Interviewer: The target is a helix-turn-helix protein from Bacillaceae.

Target sequence: MEEKLVFKKSFGKCLRQKRTESKLTLQQLGLKADLDDNYIGKIERGQKIPSVYIFTKLSESLDLNLQYFLHEVKEEMESELSSKKWQRLH

Starting minibinder: NLSKKERQKIVLKEFIDYADKLIDIFEKGGRKEARLSLKILKFLMESPAEEFLKLGPEYAERKKEIKKIVEEAVKEDDADQ

This is the structural model for those sequences.
């Protein structure tokens, strides 16, 4: 459960970083990906998990390397999870 | 010059290939190394399978196969939740 909450936040943070690097607003990404911009905003805020289908649309629209992006999400998750464990064990 | 649908199929193939690689690592004894990455796949694949029908029936079948394997591979960790 804690890992799922951390995943949602980490995925959204990484997605926002890629969108802002592409210099796209939420509305522009929504038009490009044929997705609701409010839904993309919820993903970026860690409130929703996209399906694999929605993820392929975002990846195509942002020209993401899928394996590298998921690796970045994993690294963000590991940083957050390790930080909490370290604080609790010390 | 690839169509939008063709580009999305390429991304889906990359997703499937990544999932297969992680499952192989997990089955060959790399459980700790692959565990978090497989959980990420599990979270992404919890959505309804109907969405894969939009990419074609072969992708829907492949998603079902991968989802089953991933859920079995991380099943013991779900018992702690």

Designer: All structures and binding effects here are model predictions, with no laboratory measurement behind them.

Interviewer: What does the binder swap F15S do?

Designer: It causes a large predicted loss. F15, on binder helix 1, rests against target V52 and L66, and with serine there the binder cannot be placed reliably. A small polar side chain probably leaves that hydrophobic patch uncovered. The starting sequence remains the working design.

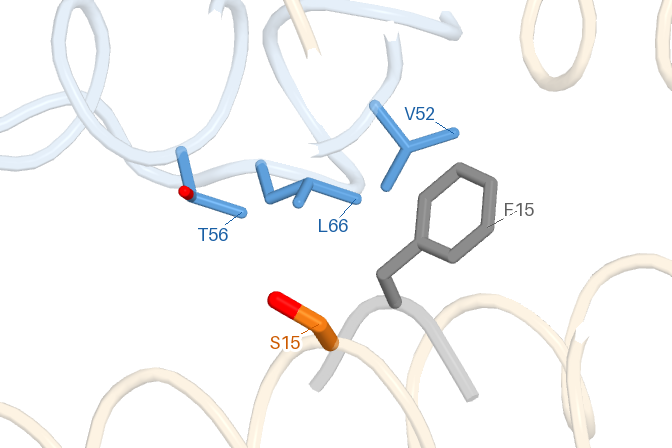
F15S laid onto the earlier pose, with the old side chain gray, the new one orange, and target V52, T56 and L66 blue. Only one of the repeated predictions is pictured each time, with dashes for its possible hydrogen bonds; the description keeps to bonds found in a majority of the models.

Interviewer: What about F43L with L44A, on helix 2?

Designer: The modelled interface deteriorates sharply. Binder F43 lies against target E3, K4 and F7, and binder L44 against target F7 and F55. Shrinking both leaves no dependable pose, plausibly because too little hydrophobic surface meets those target rings. Neither swap can be blamed individually.

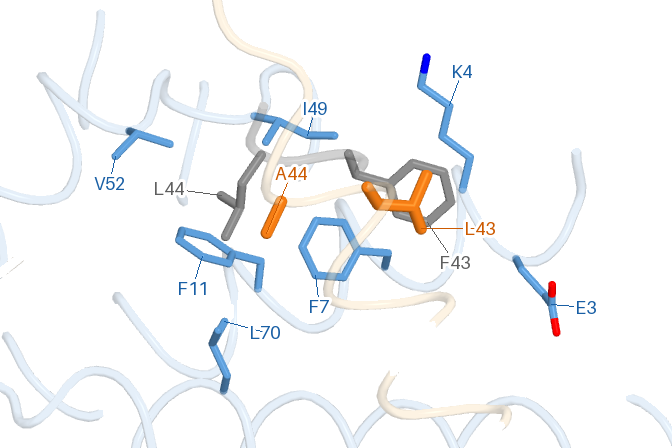
F43L and L44A, with target residues including E3, K4, F7 and F11.

Interviewer: And A73L, on helix 4?

Designer: That is a much better predicted binder, and it becomes the working design. Neither alanine nor leucine keeps contact with the target here. Elsewhere, binder Q8 reaches target K57 and binder L55 and Y59 reach target V52, while binder L12 leaves target T56 and binder F52 leaves target V52. Leucine may settle the binder's own helices, but the contacts don't establish that.

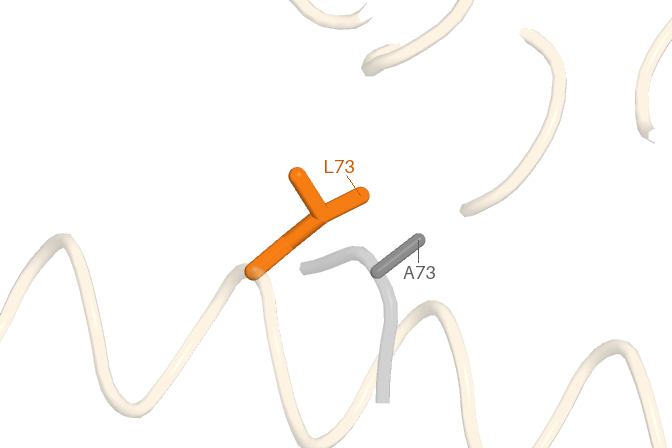
A73L, with the old binder laid onto the new pose and no target residue close enough to draw.

Interviewer: How do Y18F, K39M and F43I fare together?

Designer: They bring a large predicted loss. On helix 1, F18 keeps the tyrosine's contacts with target Q67 and L70. On helix 2, M39 gives up the lysine's salt bridge and only grazes target E3. Binder I43 also leaves E3, touching target K4, F7 and I49, and binder L44 loses target F11 and F55. Lost charge pairing and looser packing could both contribute.

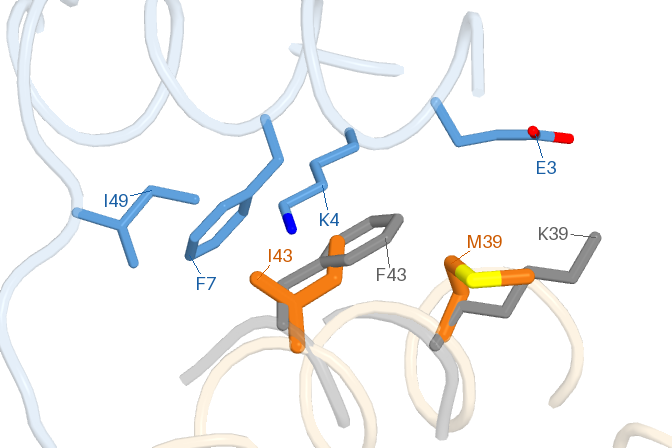
F43I and K39M, with target E3, K4, F7 and I49.

Interviewer: What happens with E46Y, in the loop after helix 2?

Designer: The variant is a far poorer predicted binder. Binder E46 forms a salt bridge with target K4, whereas tyrosine finds no lasting partner. Binder L44 again slips off target F11 and F55. The negative charge seems to help anchor this end of the helix.

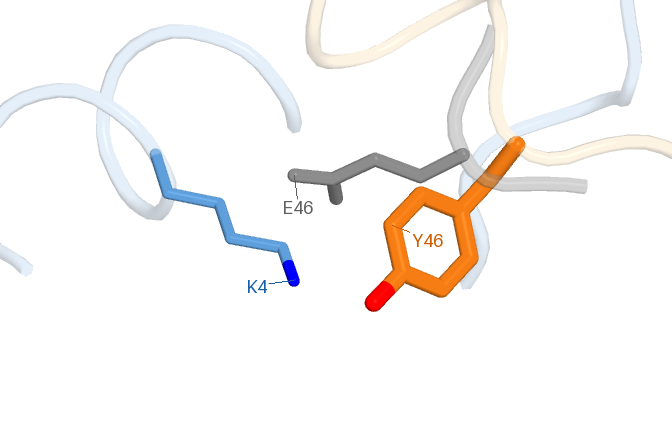
E46Y, with target K4.

Interviewer: Suppose the binder takes K4R and F43N.

Designer: The modelled interface deteriorates greatly. Binder K4, on helix 1, hydrogen-bonds to the backbone of target K32, while arginine only brushes target D34 and E60. Binder N43 keeps target F7 but loses target E3 and K4, and binder L44 leaves target F55. Either swap, or both, could be responsible.

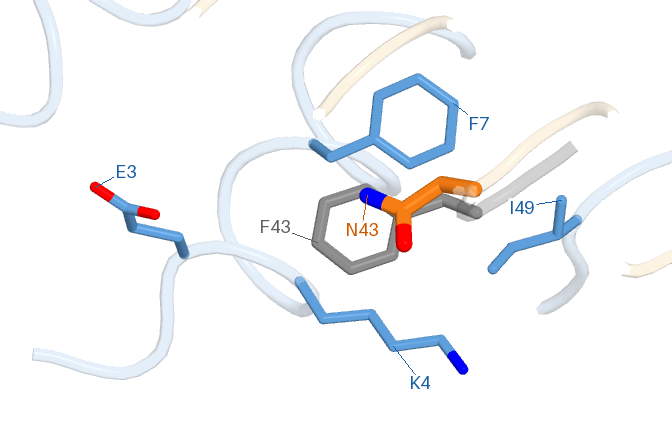
F43N, with target E3, K4, F7 and I49.

Interviewer: What about R7N with S47N?

Designer: That gives a predicted loss. On helix 1, N7 replaces the arginine's salt bridge to target E60 with a hydrogen bond. In the loop, N47 touches target S51 as serine does. Binder L55 and Y59 also leave target V52, so the missing charge may be only part of the cause.

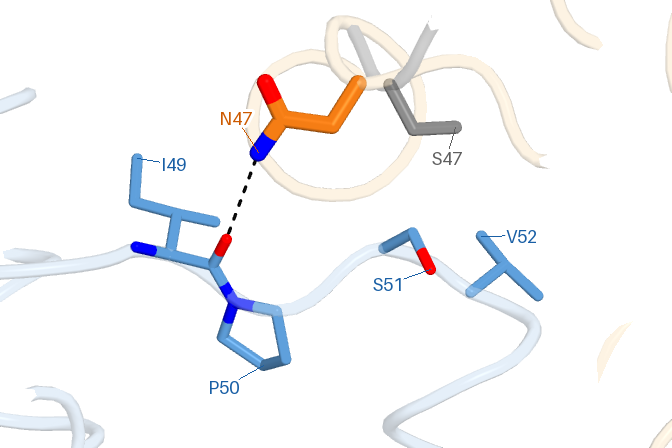
S47N, with target I49, P50, S51 and V52.

Interviewer: And V11T with F15Y, both on helix 1?

Designer: The predicted loss is large. Binder T11 keeps target T56 but loses E60, while binder Y15 still meets target V52 and L66. Nearby, binder K4 loses its hydrogen bond, and binder Q8 leaves target K57 and E60. Each swap adds a hydroxyl, which may be costly to bury, though their effects can't be separated.

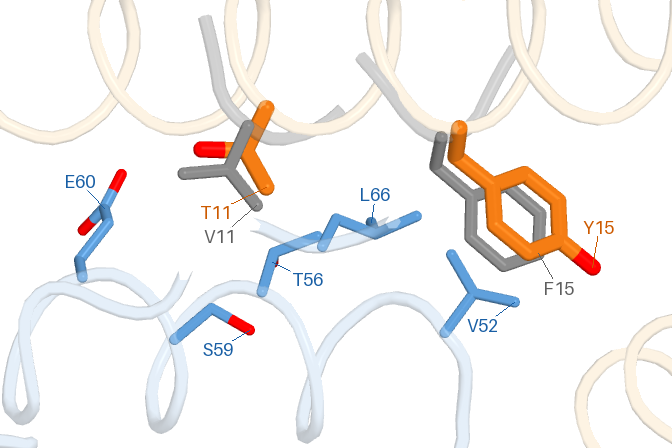
V11T and F15Y, with target V52, T56, S59, E60 and L66.

Interviewer: What do F52L and K63Y do?

Designer: The modelled interface improves, and both join A73L in the working design. Neither old residue has a stable target contact. Now L52, on helix 3, meets target Y53, and Y63, on helix 4, meets target V52. Binder Q8 also gains a hydrogen bond to target T56, though some packing elsewhere is lost. Better cover of target V52 and Y53 plausibly explains the pair's advantage.

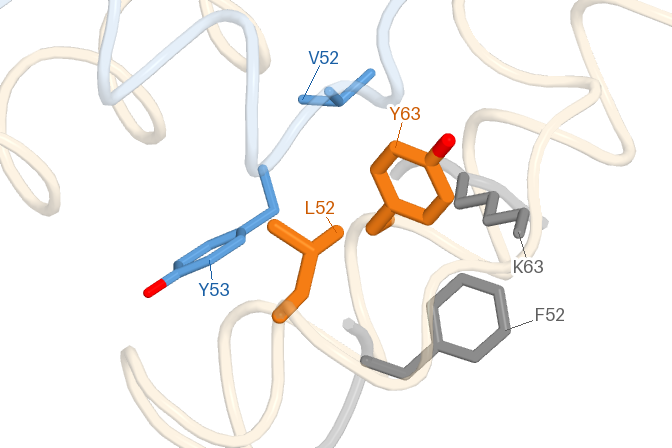
F52L and K63Y, with target V52 and Y53 and the old binder laid onto the new pose.

Interviewer: How about binder K4R, E27K and F43N together?

Designer: Predicted binding is about the same, so they aren't kept. Binder R4 now hydrogen-bonds to the backbone of target K32 and A33 and forms a salt bridge with target E60. That may offset binder N43, which again retains only target F7. Position 27, on helix 1, stays off the target. Both E27K and the changed working design distinguish this from the earlier K4R and F43N variant, so the milder outcome has no isolated cause.

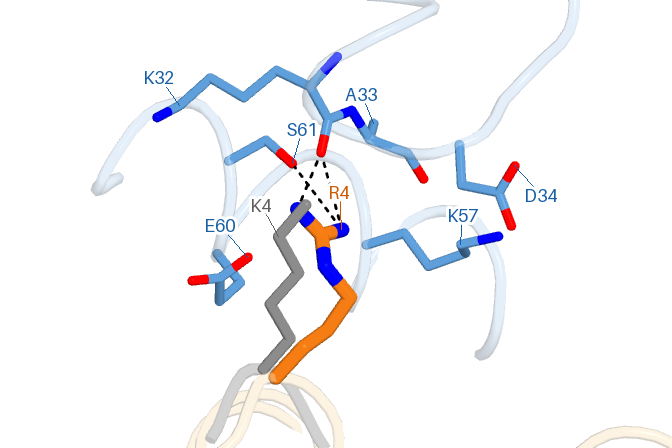
Binder K4R, with target residues including K32, A33, D34 and E60.

Interviewer: What does L22V do on helix 1?

Designer: The modelled interface holds level, and leucine stays. Neither side chain engages the target consistently. A backbone hydrogen bond appears from binder E33 to target K74, without evident benefit.

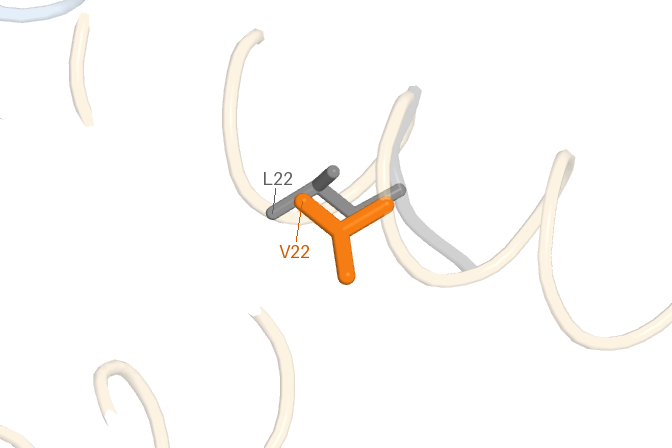
L22V, with no target residue close enough to draw.

Interviewer: And E51D, on helix 3?

Designer: There is no real predicted gain or loss, so glutamate stays. The shorter aspartate drops the hydrogen bond to target S51 but still leans on target Y53, suggesting that bond is dispensable here.

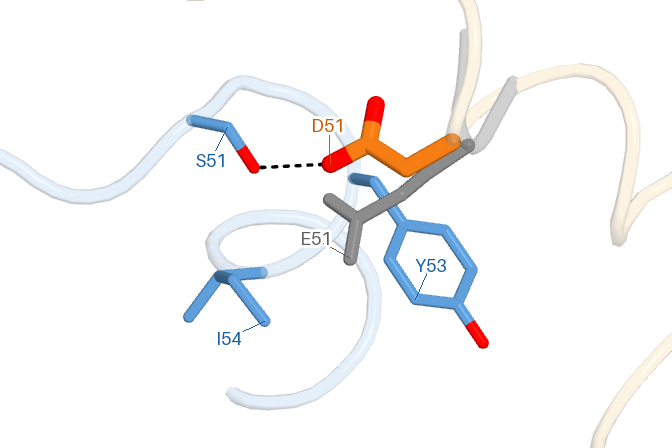
E51D, with target S51, Y53 and I54.

Interviewer: What about F43Y by itself?

Designer: It is a comparable predicted binder and isn't carried forward. Tyrosine keeps the ring against target K4 and F7, and trades packing against target E3 for a hydrogen bond. The site seems to accept a hydroxyl that has a polar partner.

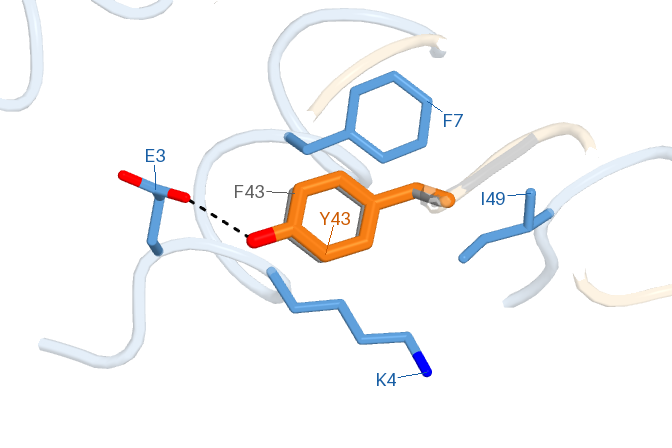
F43Y, with target E3, K4, F7 and I49.

Interviewer: How does L55S fare, on helix 3?

Designer: The modelled interface deteriorates. Leucine sits against target Y53, and serine doesn't hold that contact, probably being too short and polar to cover the ring. Binder Q8 also shifts from target T56 and K57 to E60.

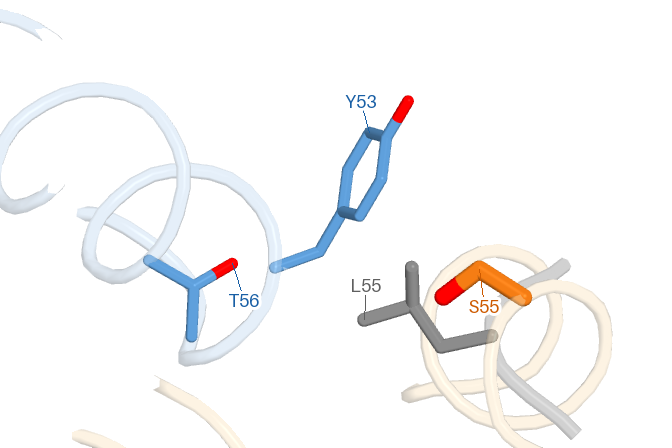
L55S, with target Y53 and T56.

Interviewer: What if Q8Y accompanies F15S?

Designer: That makes a poorer predicted binder. Binder Y8 loses the glutamine's hydrogen bond but lies along target T56, K57 and E60. Binder S15 loses target V52 and hardly reaches L66. Given its earlier result alone, F15S is the likelier cause, and the effect of Q8Y remains unknown.

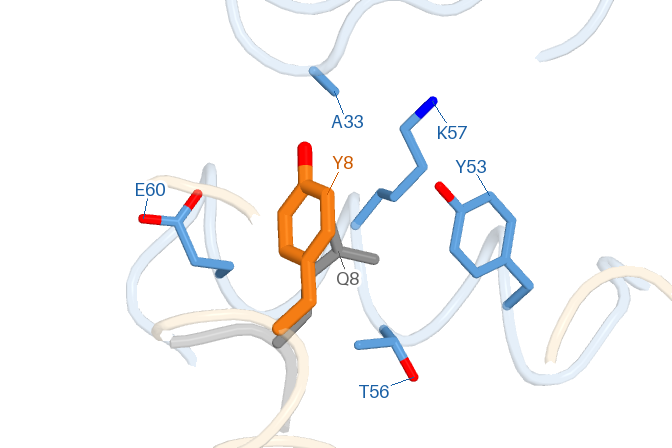
Q8Y, with target A33, Y53, T56, K57 and E60.

Interviewer: And R7K, on helix 1?

Designer: Predicted binding is essentially unchanged, and arginine stays. Lysine still touches target E60 but lacks the salt bridge. That particular bridge therefore looks optional, although the positive charge may still help.

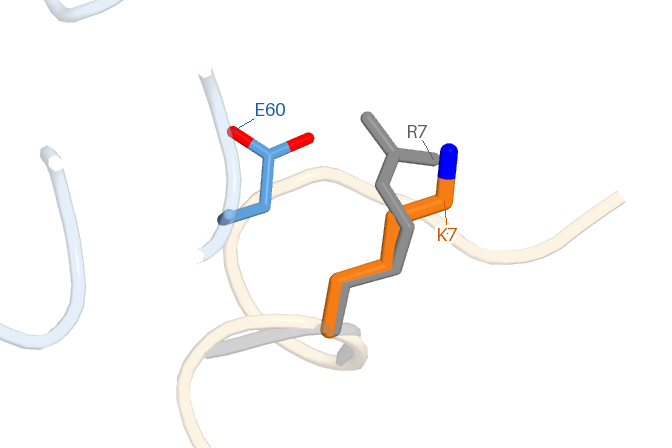
R7K, with target E60.

Interviewer: What comes of Q8L, I16F and D77A?

Designer: They give a predicted gain, and all enter the working design. Binder L8 gives up the hydrogen bond to target T56 and lies across T56, K57 and E60, whose carbon-rich portions may suit leucine. Positions 16, on helix 1, and 77, on helix 4, have no persistent target contact before or after. Salt bridges appear from binder K4 to target E60 and from binder R35 to target E3. Q8L makes the most direct change, but no variant isolates it.

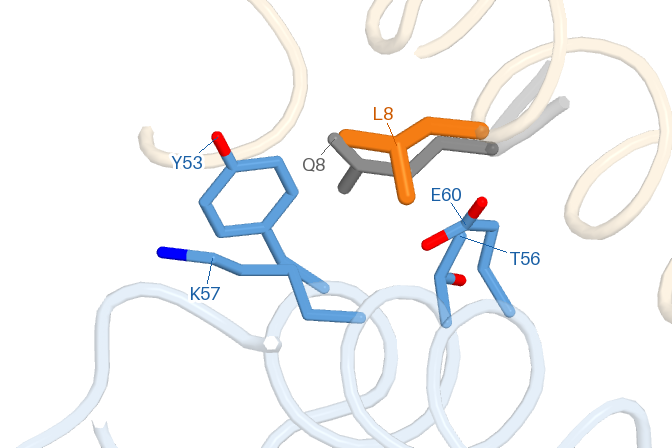
Q8L, with target Y53, T56, K57 and E60.

Interviewer: Which design is best overall?

Designer: The one carrying Q8L, I16F, F52L, K63Y, A73L and D77A. It is a far better predicted binder than the start, with a confidently modelled interface.

Its sequence: NLSKKERLKIVLKEFFDYADKLIDIFEKGGRKEARLSLKILKFLMESPAEELLKLGPEYAERYKEIKKIVEELVKEADADQ

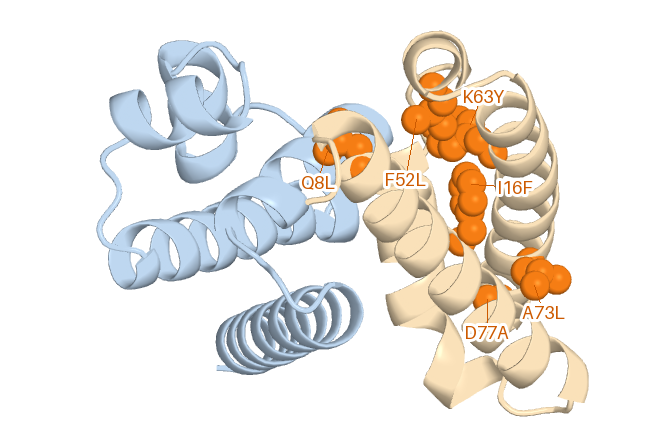
The whole final complex, with the target pale blue, the binder pale orange, and side chains that differ from the start as orange spheres.

Interviewer: What does this target want from a binder?

Designer: The predictions favor a broad hydrophobic center. Binder F15 covers target V52, F55 and L66. An aromatic ring at binder position 43 meets target K4 and F7, beside binder L44 on target F7, F11 and F55. Binder L52, L55 and Y63 cover target V52 and Y53, while binder L8 and V11 lie along target T56 and E60. Binder Y18, L36 and I40 extend the surface toward target L70, K74 and M77, though their individual worth is untested.

Around that center, they favor complementary charges: binder E46 facing target K4, binder K4 and R7 facing target E60, and binder R35 and K39 facing target E3. Binder D78 sits near the like-charged target E3, a possible liability. Away from the interface, leucine at binder position 73 is strongly favored over alanine.

They disfavor serine at binder positions 15 and 55, and tyrosine in place of the acid at 46. Combined swaps also argue for caution in shrinking binder positions 43 and 44 together, adding hydroxyls at 11 and 15, or removing the positive charge at 7 or 39.